Recognition of a kelch-repeat protein by a minibinder

The target is an F-box/kelch-repeat protein from rosids, and the sequence used here may represent a single domain of it.

Target sequence: MAPHLVLFFHHLTGSSKSFLVCNFLAKSSRIVEFPSYPFAFESLAFVSMPFGYKIFVLCSKFSSNSVFVYDSRVHSWQKFDRFEPILGDNYRQEGVFFNGSLYFTTSEPFSIVCFDLESGRWERLDNELPGDLTFVRLVSDGENKLYLIGGVGRNGISRSMKLWELGGGRNWIEAESLPELMCKKFVSVCYHNYERVYCFWHQGMICVCCYTWPEILYCKVSKRTWHWLPKCPSLPEKWSCGFRWFSFVPELYATV

The site is made of strands and loops, with many aromatic and aliphatic side chains among polar ones. It draws on two parts of the target chain, one from L5 to I31 and the other from F200 to Y253. The binder is a 93-residue minibinder that initially cannot be placed on the target with confidence.

Starting binder sequence: GDSDVEVSSGVYYFLDEKGRPSALNVLLIEKKKELWSVFLFVPASQQKKAERAVDAIIKLAKTGPLTKEKIEAIVKKAGIPDLDLYIFPHKLN

A model of the two together, with the target as the first chain:
């Protein structure tokens, strides 16, 4: 689910770190101060909800070693326990919001963990993942579907890329395989460095990105078709790498 | 003085609702007990002008007090078509 608000992080002089939450349509903004110091995090997520938003902060093991969740409905932070065995490897991607929880993939051996945003409880999913994965990523429309995207191959080299959907029995059901030429291009542009891969949902599309490459690989889910979105011609030439794409949907009545 | 100003800036490129390339210039200025958040949306083709306006706003912040009127004047002087400008001053505790 794309957020209705935009989050900016800023270090305030003489105080803790802060987040700036903006609604450009409503011309409103709010500073949300982080309650702990020193501030160092491994994962950050912003979750839009029908009646507000939450900010999830997974703090570094060497700072607070905790999870903090801001709830905009009550304008306050709650502190929760960190999930010790996995958390050091979760910084490679933001948590994927699905059905009240944030879902994360771990590094090898790959697994999926989730965090319930209301209760603060962690759970490792026991679901058997597809075999021979070279990388995994998650993407969701927020409410109905959770997808797994991954490379399939040997010795860290992806020969194909596939999309799986979480089924009703909590099993991963293969939904799509990327066309071979698109897969070859994608793994080439990321130089088989899958730490560079991230995914997001945008209005019926699953977008698969490498942050060092300006084109976006995307799937129109209803049509089951894959496409490349070309490089934006107005991007400055000196910005040939380091792009990170994101999606948001402005909403006039979203409260900051 | 002018050395007590902390500035963070960045540029984000995106497609607008009609698929046209756009840029968002974000400028966060902390000065004394205030945080000034300035957001300047421009057509991507106009980004050079936006960068000059951002530089002028930073210079203003370092030489005197900020006001919405002064920031708006700098941006208007840049002659950027189809811009949107958002200015959020905040008092810090």
């Amino acid at each position: 689910m794309a957020p209705h608000l935009v989050l900016f992080f800023h270090h305030l002089t003489g105080s803790s770190k802060s987040f700036l939450v903006c609604n450009f349509l409503a011309k409103s903004s709010r500073i949300v101060e982080f309650p702990s110091y020193p501030f160092a995090f491994e994962s950050l997520a912003f979750v839009s909800m029908p009646f507000g938003y939450k900010i999830f902060v997974l703090c570094s093991k060497f700072s607070s070693n905790s999870v903090f969740v801001y709830d905009s409905r009550v304008h306050s932070w709650q502190k929760f326990d960190r999930f010790e065995p996995i958390l050091g490897d979760n910084y490679r991607q933001e948590g994927v919001f699905f059905n009240g929880s944030l879902y994360f993939t771990t590094s090898e051996p790959f697994s999926i963990v989730c965090f319930d945003l209301e209760s603060g409880r962690w759970e490792r999913l026991d679901n058997e993942l597809p075999g021979d994965l070279t990388f995994v990523r998650l993407v969701s429309d927020g409410e109905n579907k959770l997808y797994l995207i991954g490379g399939v191959g040997r010795n860290g080299i992806s020969r194909s890329m596939k999309l799986w959907e979480l089924g009703g029995g909590r099993n991963w059901i293969e939904a799509e395989s990327l066309p071979e030429l698109m897969c070859k291009k994608f793994v080439s542009v990321c130089y088989h460095n899958y730490e560079r891969v991230y995914c997001f949902w945008h209005q019926g599309m699953i977008c698969v990105c490498c942050y060092t490459w300006p084109e976006i690989l995307y799937c129109k889910v209803s049509k089951r078709t894959w496409h490349w979105l070309p490089k934006c011609p107005s991007l400055p030439e000196k910005w040939s790498c380091g792009f990170r794409w994101f999606s948001f949907v402005p909403e006039l009545y979203a409260t900051v | 003085g002018d050395s007590d100003v902390e500035v963070s800036s960045g540029v984000y490129y995106f497609l607008d609702e009609k698929g046209r390339p756009s840029a968002l210039n974000v400028l966060l200025i902390e000065k004394k007990k205030e945080l000034w958040s300035v957001f300047l949306f421009v057509p991507a083709s106009q980004q050079k002008k936006a960068e000059r306006a951002v530089d002028a706003i930073i210079k203003l912040a370092k030489t005197g007090p900020l006001t919405k009127e002064k920031i708006e004047a700098i941006v208007k002087k840049a002659g950027i078509p189809d811009l949107d400008l958002y200015i959020f001053p905040h008092k810090l505790n």

All structures here are computer models, and every effect on binding is predicted from them rather than measured.

Trial 1 makes the edits E6->K and V26->A in the binder's first and second strands, where neither old residue has contacts that can be assigned. Predicted binding is stronger, and this becomes the working design. K6 hydrogen-bonds to target T13, and A26 rests against target F8. The charge reversal or the smaller side chain may help the binder settle, but their effects cannot be separated.

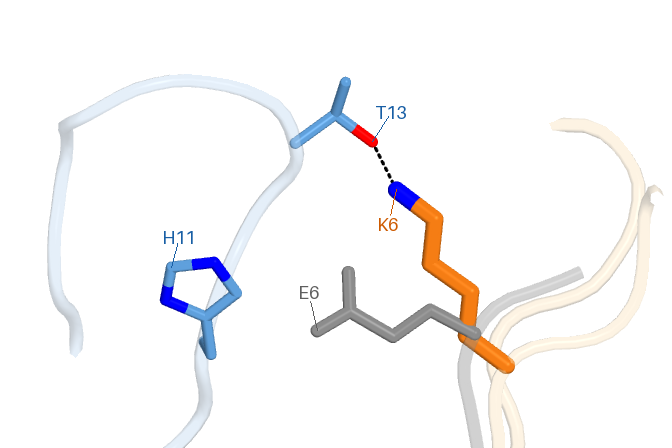
Binder edit E6->K near target H11 and T13, with the old side chain gray, the new one orange and target residues blue. In every panel, a dashed line is a polar contact in that particular model; only those that persist from model to model count as bonds in the text.

Trial 2 pairs Y13->F with L15->E in the first strand. Y13 lies against target L235, F243 and W245, and L15 against target F200, H202 and I216. Both form backbone hydrogen bonds with target F246. The variant has much weaker predicted binding and is discarded. No reliable pose remains. A carboxylate in largely nonpolar surroundings is a likely cause, although losing the tyrosine hydroxyl may also matter.

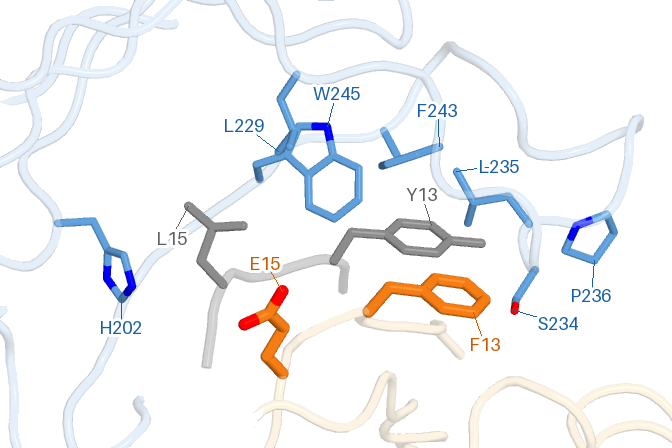
Binder edits Y13->F and L15->E, with target H202, L235, F243 and W245.

Trial 3 moves to the fourth strand with Y86->F and H90->Y. Y86 touches target F24 and K27, while H90 touches target S29 and I31 and hydrogen-bonds to the serine. Predicted binding weakens, so the working design stands. F86 keeps the same partners, and Y90 retains the hydrogen bond while reaching target L20. In the first strand, however, binder F14 loses target F248, and binder L15 loses target F200 and its backbone bond to F246. The larger ring at position 90 may shift the binder as a whole.

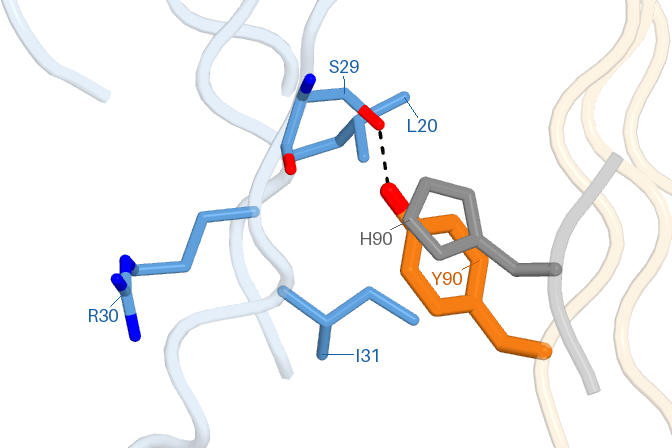
Binder edit H90->Y beside target L20, S29, R30 and I31.

Trial 4 combines F14->Y in the first strand, E17->A in the following loop and S37->A in the third strand. F14 sits against target F246 and F248, E17 grazes target H202, Q203 and F248, and S37 just reaches target L20. Together the edits strengthen predicted binding, and all are carried forward. Y14 keeps both aromatic partners, the alanines make only marginal contact, and binder H90 gains target L20. Removing polar groups near nonpolar surface may lower the cost of shedding water, but the contacts single out no edit.

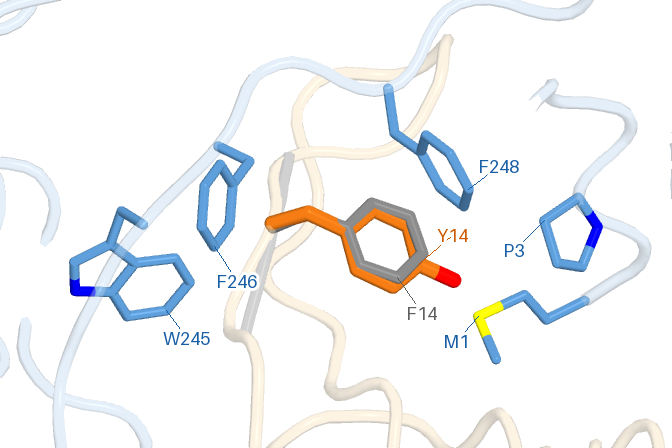
Binder edit F14->Y with target W245, F246 and F248.

Trial 5 introduces A26->I and H90->N. A26 by now has no persistent target contact, whereas H90 touches target L20, S29 and I31. The result is weaker predicted binding, and neither edit is kept. I26 reaches target F8, and N90 still hydrogen-bonds to S29 and touches I31, but its packing against L20 and S29 is gone. An amide seems to replace histidine's polar role better than its flat surface.

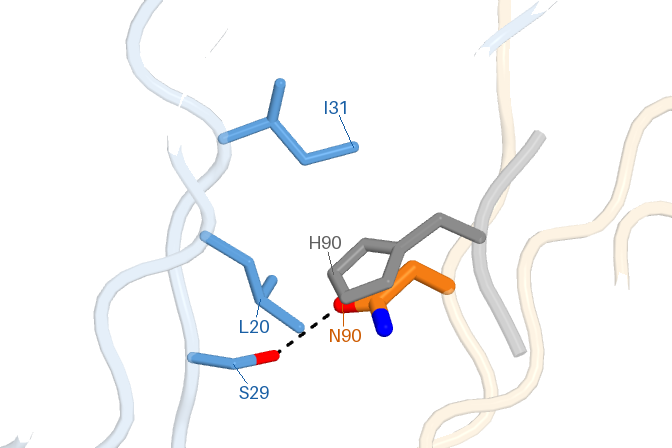
Binder edit H90->N near target L20, S29 and I31.

Trial 6 makes A23->V, F39->M and H90->T. A23, in the second strand, has no regular partner. F39, in the third, lies among target L7, L20, C22 and F24, and H90 meets target L20, S29 and I31. Binding is predicted to be weaker, and the edits are dropped. V23 adds no lasting contact, M39 trades L7 and L20 for target F9, and T90 keeps only I31. Binder Y13 gains target P236, but the lost rings and hydrogen bond probably outweigh this.

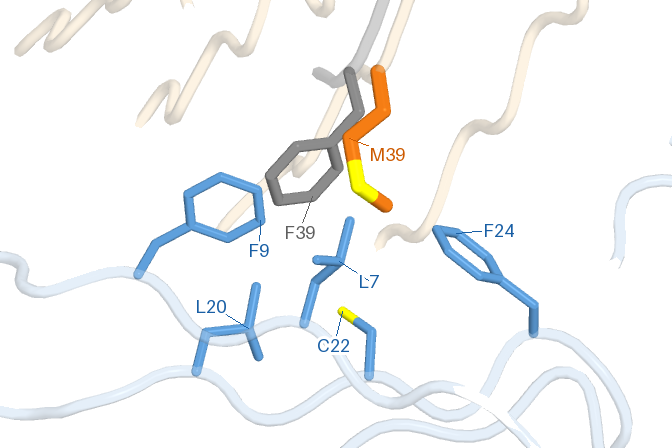
Binder edit F39->M among target L7, F9, L20, C22 and F24.

Trial 7 removes neighboring hydroxyls from the first strand through Y12->F and Y13->F. Y12 touches target F246, and Y13 touches target L235 and W245. Predicted binding comes out weaker, so both tyrosines stay. The phenylalanines preserve those contacts and F12 adds target F8, yet binder L15 loses its backbone bond to target F246. The hydroxyls may help position the strand indirectly, since neither shows a hydrogen bond to the target.

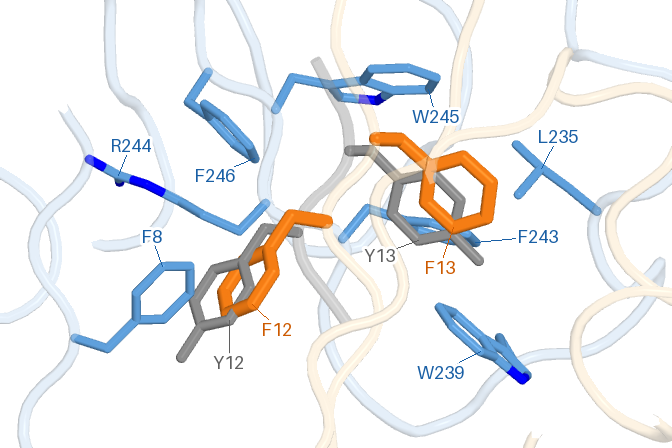
Binder edits Y12->F and Y13->F, with target F8, L235, W245 and F246.

Trial 8 brings together Y14->M, F39->V and V42->F. Y14 contacts target F246 and F248, F39 contacts target L7, L20, C22 and F24, and V42 in the third strand has no consistent partner. Predicted binding is far weaker, and the working design is unchanged. M14 retains its partners and F42 finds none. V39 keeps only F24 and adds target F8, while target F24 loses binder F41 and meets binder L24 instead. Valine is plausibly too short to cover the hydrophobic patch under the phenyl ring.

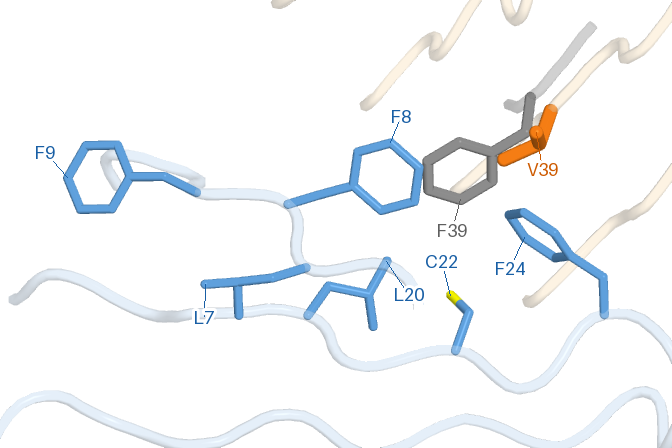
Binder edit F39->V with target L7, F8, L20, C22 and F24.

Trial 9 tests S8->K in the first strand and A44->L in a loop. S8 makes no sustained contact, and A44 touches target C232. This pair gives stronger predicted binding and enters the working design. L44 spans target C232 and L235, while K8 only brushes target F9 and L12. Binder K6 and E30 also gain target L12, and binder Y13 gains target P236. Leucine's longer nonpolar reach is a reasonable explanation, though the lysine may contribute.

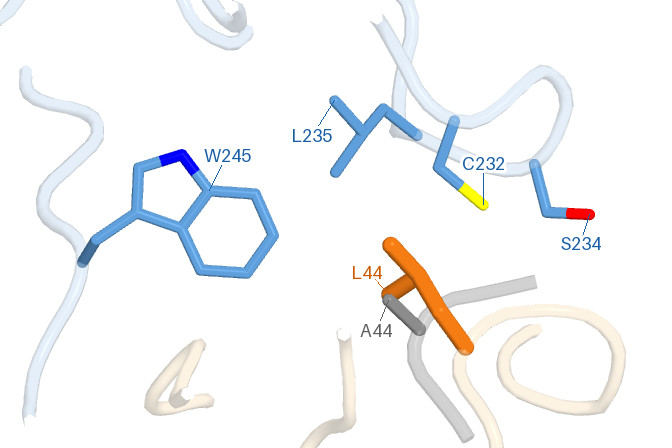
Binder edit A44->L beside target C232, S234, L235 and W245.

Trial 10 makes Y13->E and F41->N. Y13 rests on target L235, P236, F243 and W245, and F41, in the third strand, on target F24 and F248. Predicted binding becomes much weaker, and both edits are set aside. The binder can no longer be positioned reliably. Charged and polar groups probably lose their hydration here without replacing the packing of the rings.

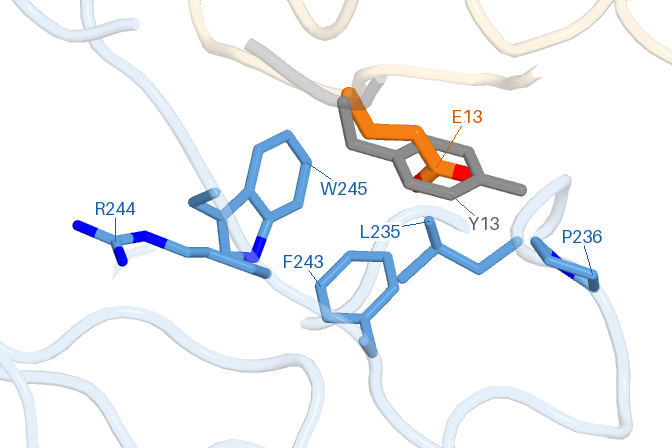
Binder edit Y13->E, overlaid on the earlier design's pose, with target L235, P236, F243 and W245.

Trial 11 couples the reversal Y14->F with H90->N. Y14 lies on target F246 and F248, and H90 contacts target L20, S29, R30 and I31. Far weaker predicted binding follows, and the variant is not kept. F14 holds the same partners, but N90 loses all of histidine's and merely skims target L12. Binder F88 loses target C22 and F24, and binder K6 loses L12, as binder L24 and D84 pick up contacts around target F24. This suggests that the fourth strand slips, a change that cannot be assigned to either edit alone.

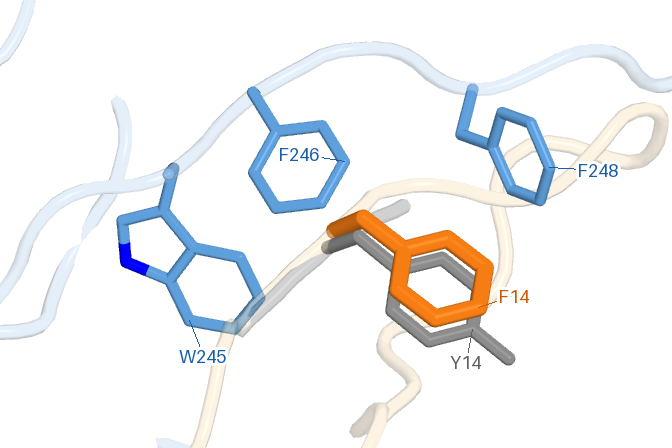
Binder edit Y14->F near target W245, F246 and F248.

Trial 12 makes the single edit D84->N, at a loop position with no stable target contact. Predicted binding strengthens, and the working design takes the edit. N84 lies against target Y253, and binder Y86 gains target L252. Because asparagine is nearly the same size as aspartate, the likely benefit is the loss of charge, which would ease the approach to these largely nonpolar side chains.

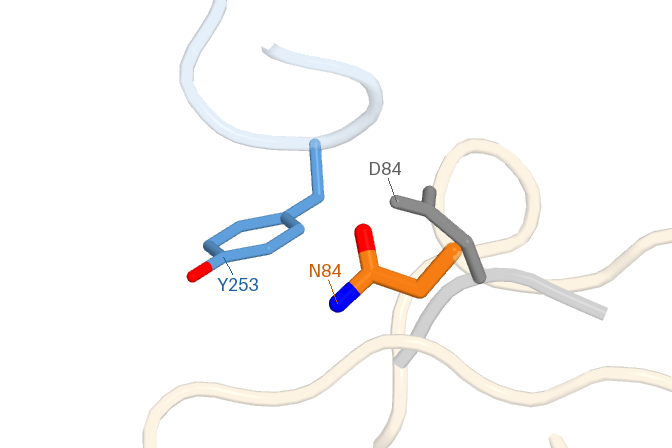
Binder edit D84->N beside target Y253.

Trial 13 tries Y13->L with the reversal L44->A. Y13 touches target L235, P236 and W245, and L44 touches target C232 and L235. With these edits predicted binding is weaker, so they are left behind. L13 keeps W245, exchanges its other packing partners for target W239 and F243, and adds a backbone bond to target R244. Further hydrogen bonds appear elsewhere, but A44 loses C232 and binder Y86 loses target L252. The new bonds apparently do not repay the packing supplied by the larger side chains.

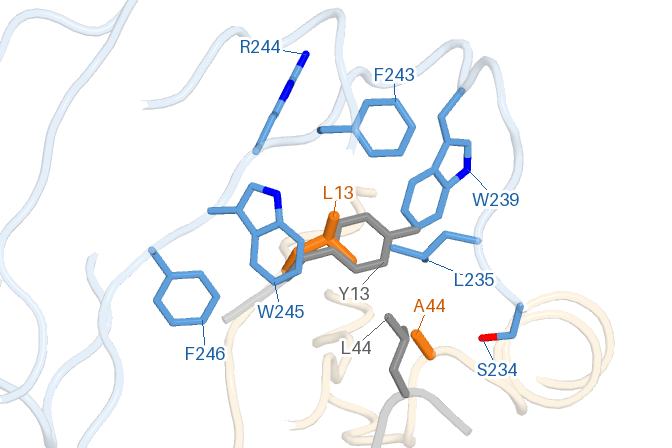
Binder edits Y13->L and L44->A, with target L235, W239, F243, R244 and W245.

Trial 14 combines A17->E and H90->N. A17 now touches target V249, and H90 touches target L20, S29 and I31. The prediction is for weaker binding, and the working design stays as it is. E17 only grazes target Q203, F248 and V249. N90 keeps I31 and the hydrogen bond to S29 but loses L20, and binder Y86 loses target L252. Both the restored charge and the missing ring may contribute.

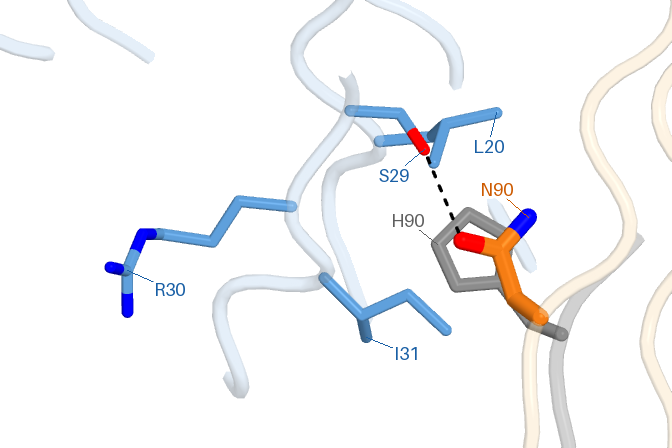
Binder edit H90->N with target L20, S29, R30 and I31.

The best design overall is the one from trial 12, carrying E6->K, S8->K, F14->Y, E17->A, V26->A, S37->A, A44->L and D84->N. Its interface is modelled with confidence, and its predicted binding is much stronger than that of the starting design.

Final binder sequence: GDSDVKVKSGVYYYLDAKGRPSALNALLIEKKKELWAVFLFVPLSQQKKAERAVDAIIKLAKTGPLTKEKIEAIVKKAGIPDLNLYIFPHKLN

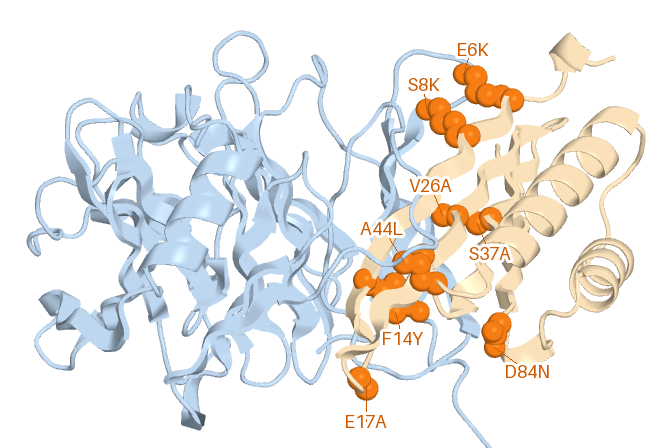
The whole final complex, with the target pale blue, the binder pale orange and side chains that differ from the start as orange spheres.

Against this target, the predictions favor backbone pairing supported by broad hydrophobic packing. Binder Y13 and L15 provide the pairing with target F246 and F248, and the side chains of binder positions 13 to 15 cover the surrounding nonpolar surface. Tyrosines at 13 and 14 and leucine at 15 are the favored combination. Binder F39, F41, Y86 and F88 gather around target F24, and aromatic rings appear preferable at 39 and 41. At binder position 90, histidine offers both a hydrogen bond to target S29 and packing on target L20 and I31. Every variant replacing it has weaker predicted binding, although each also carries other edits.

In the binder's loops, the predictions favor neutral asparagine at 84, the only preference tested alone, and more tentatively leucine at 44 and alanine at 17. They argue against acidic side chains at 13, 15, 17 and 84, against small or polar replacements for the central rings, and against giving up packing for extra hydrogen bonds.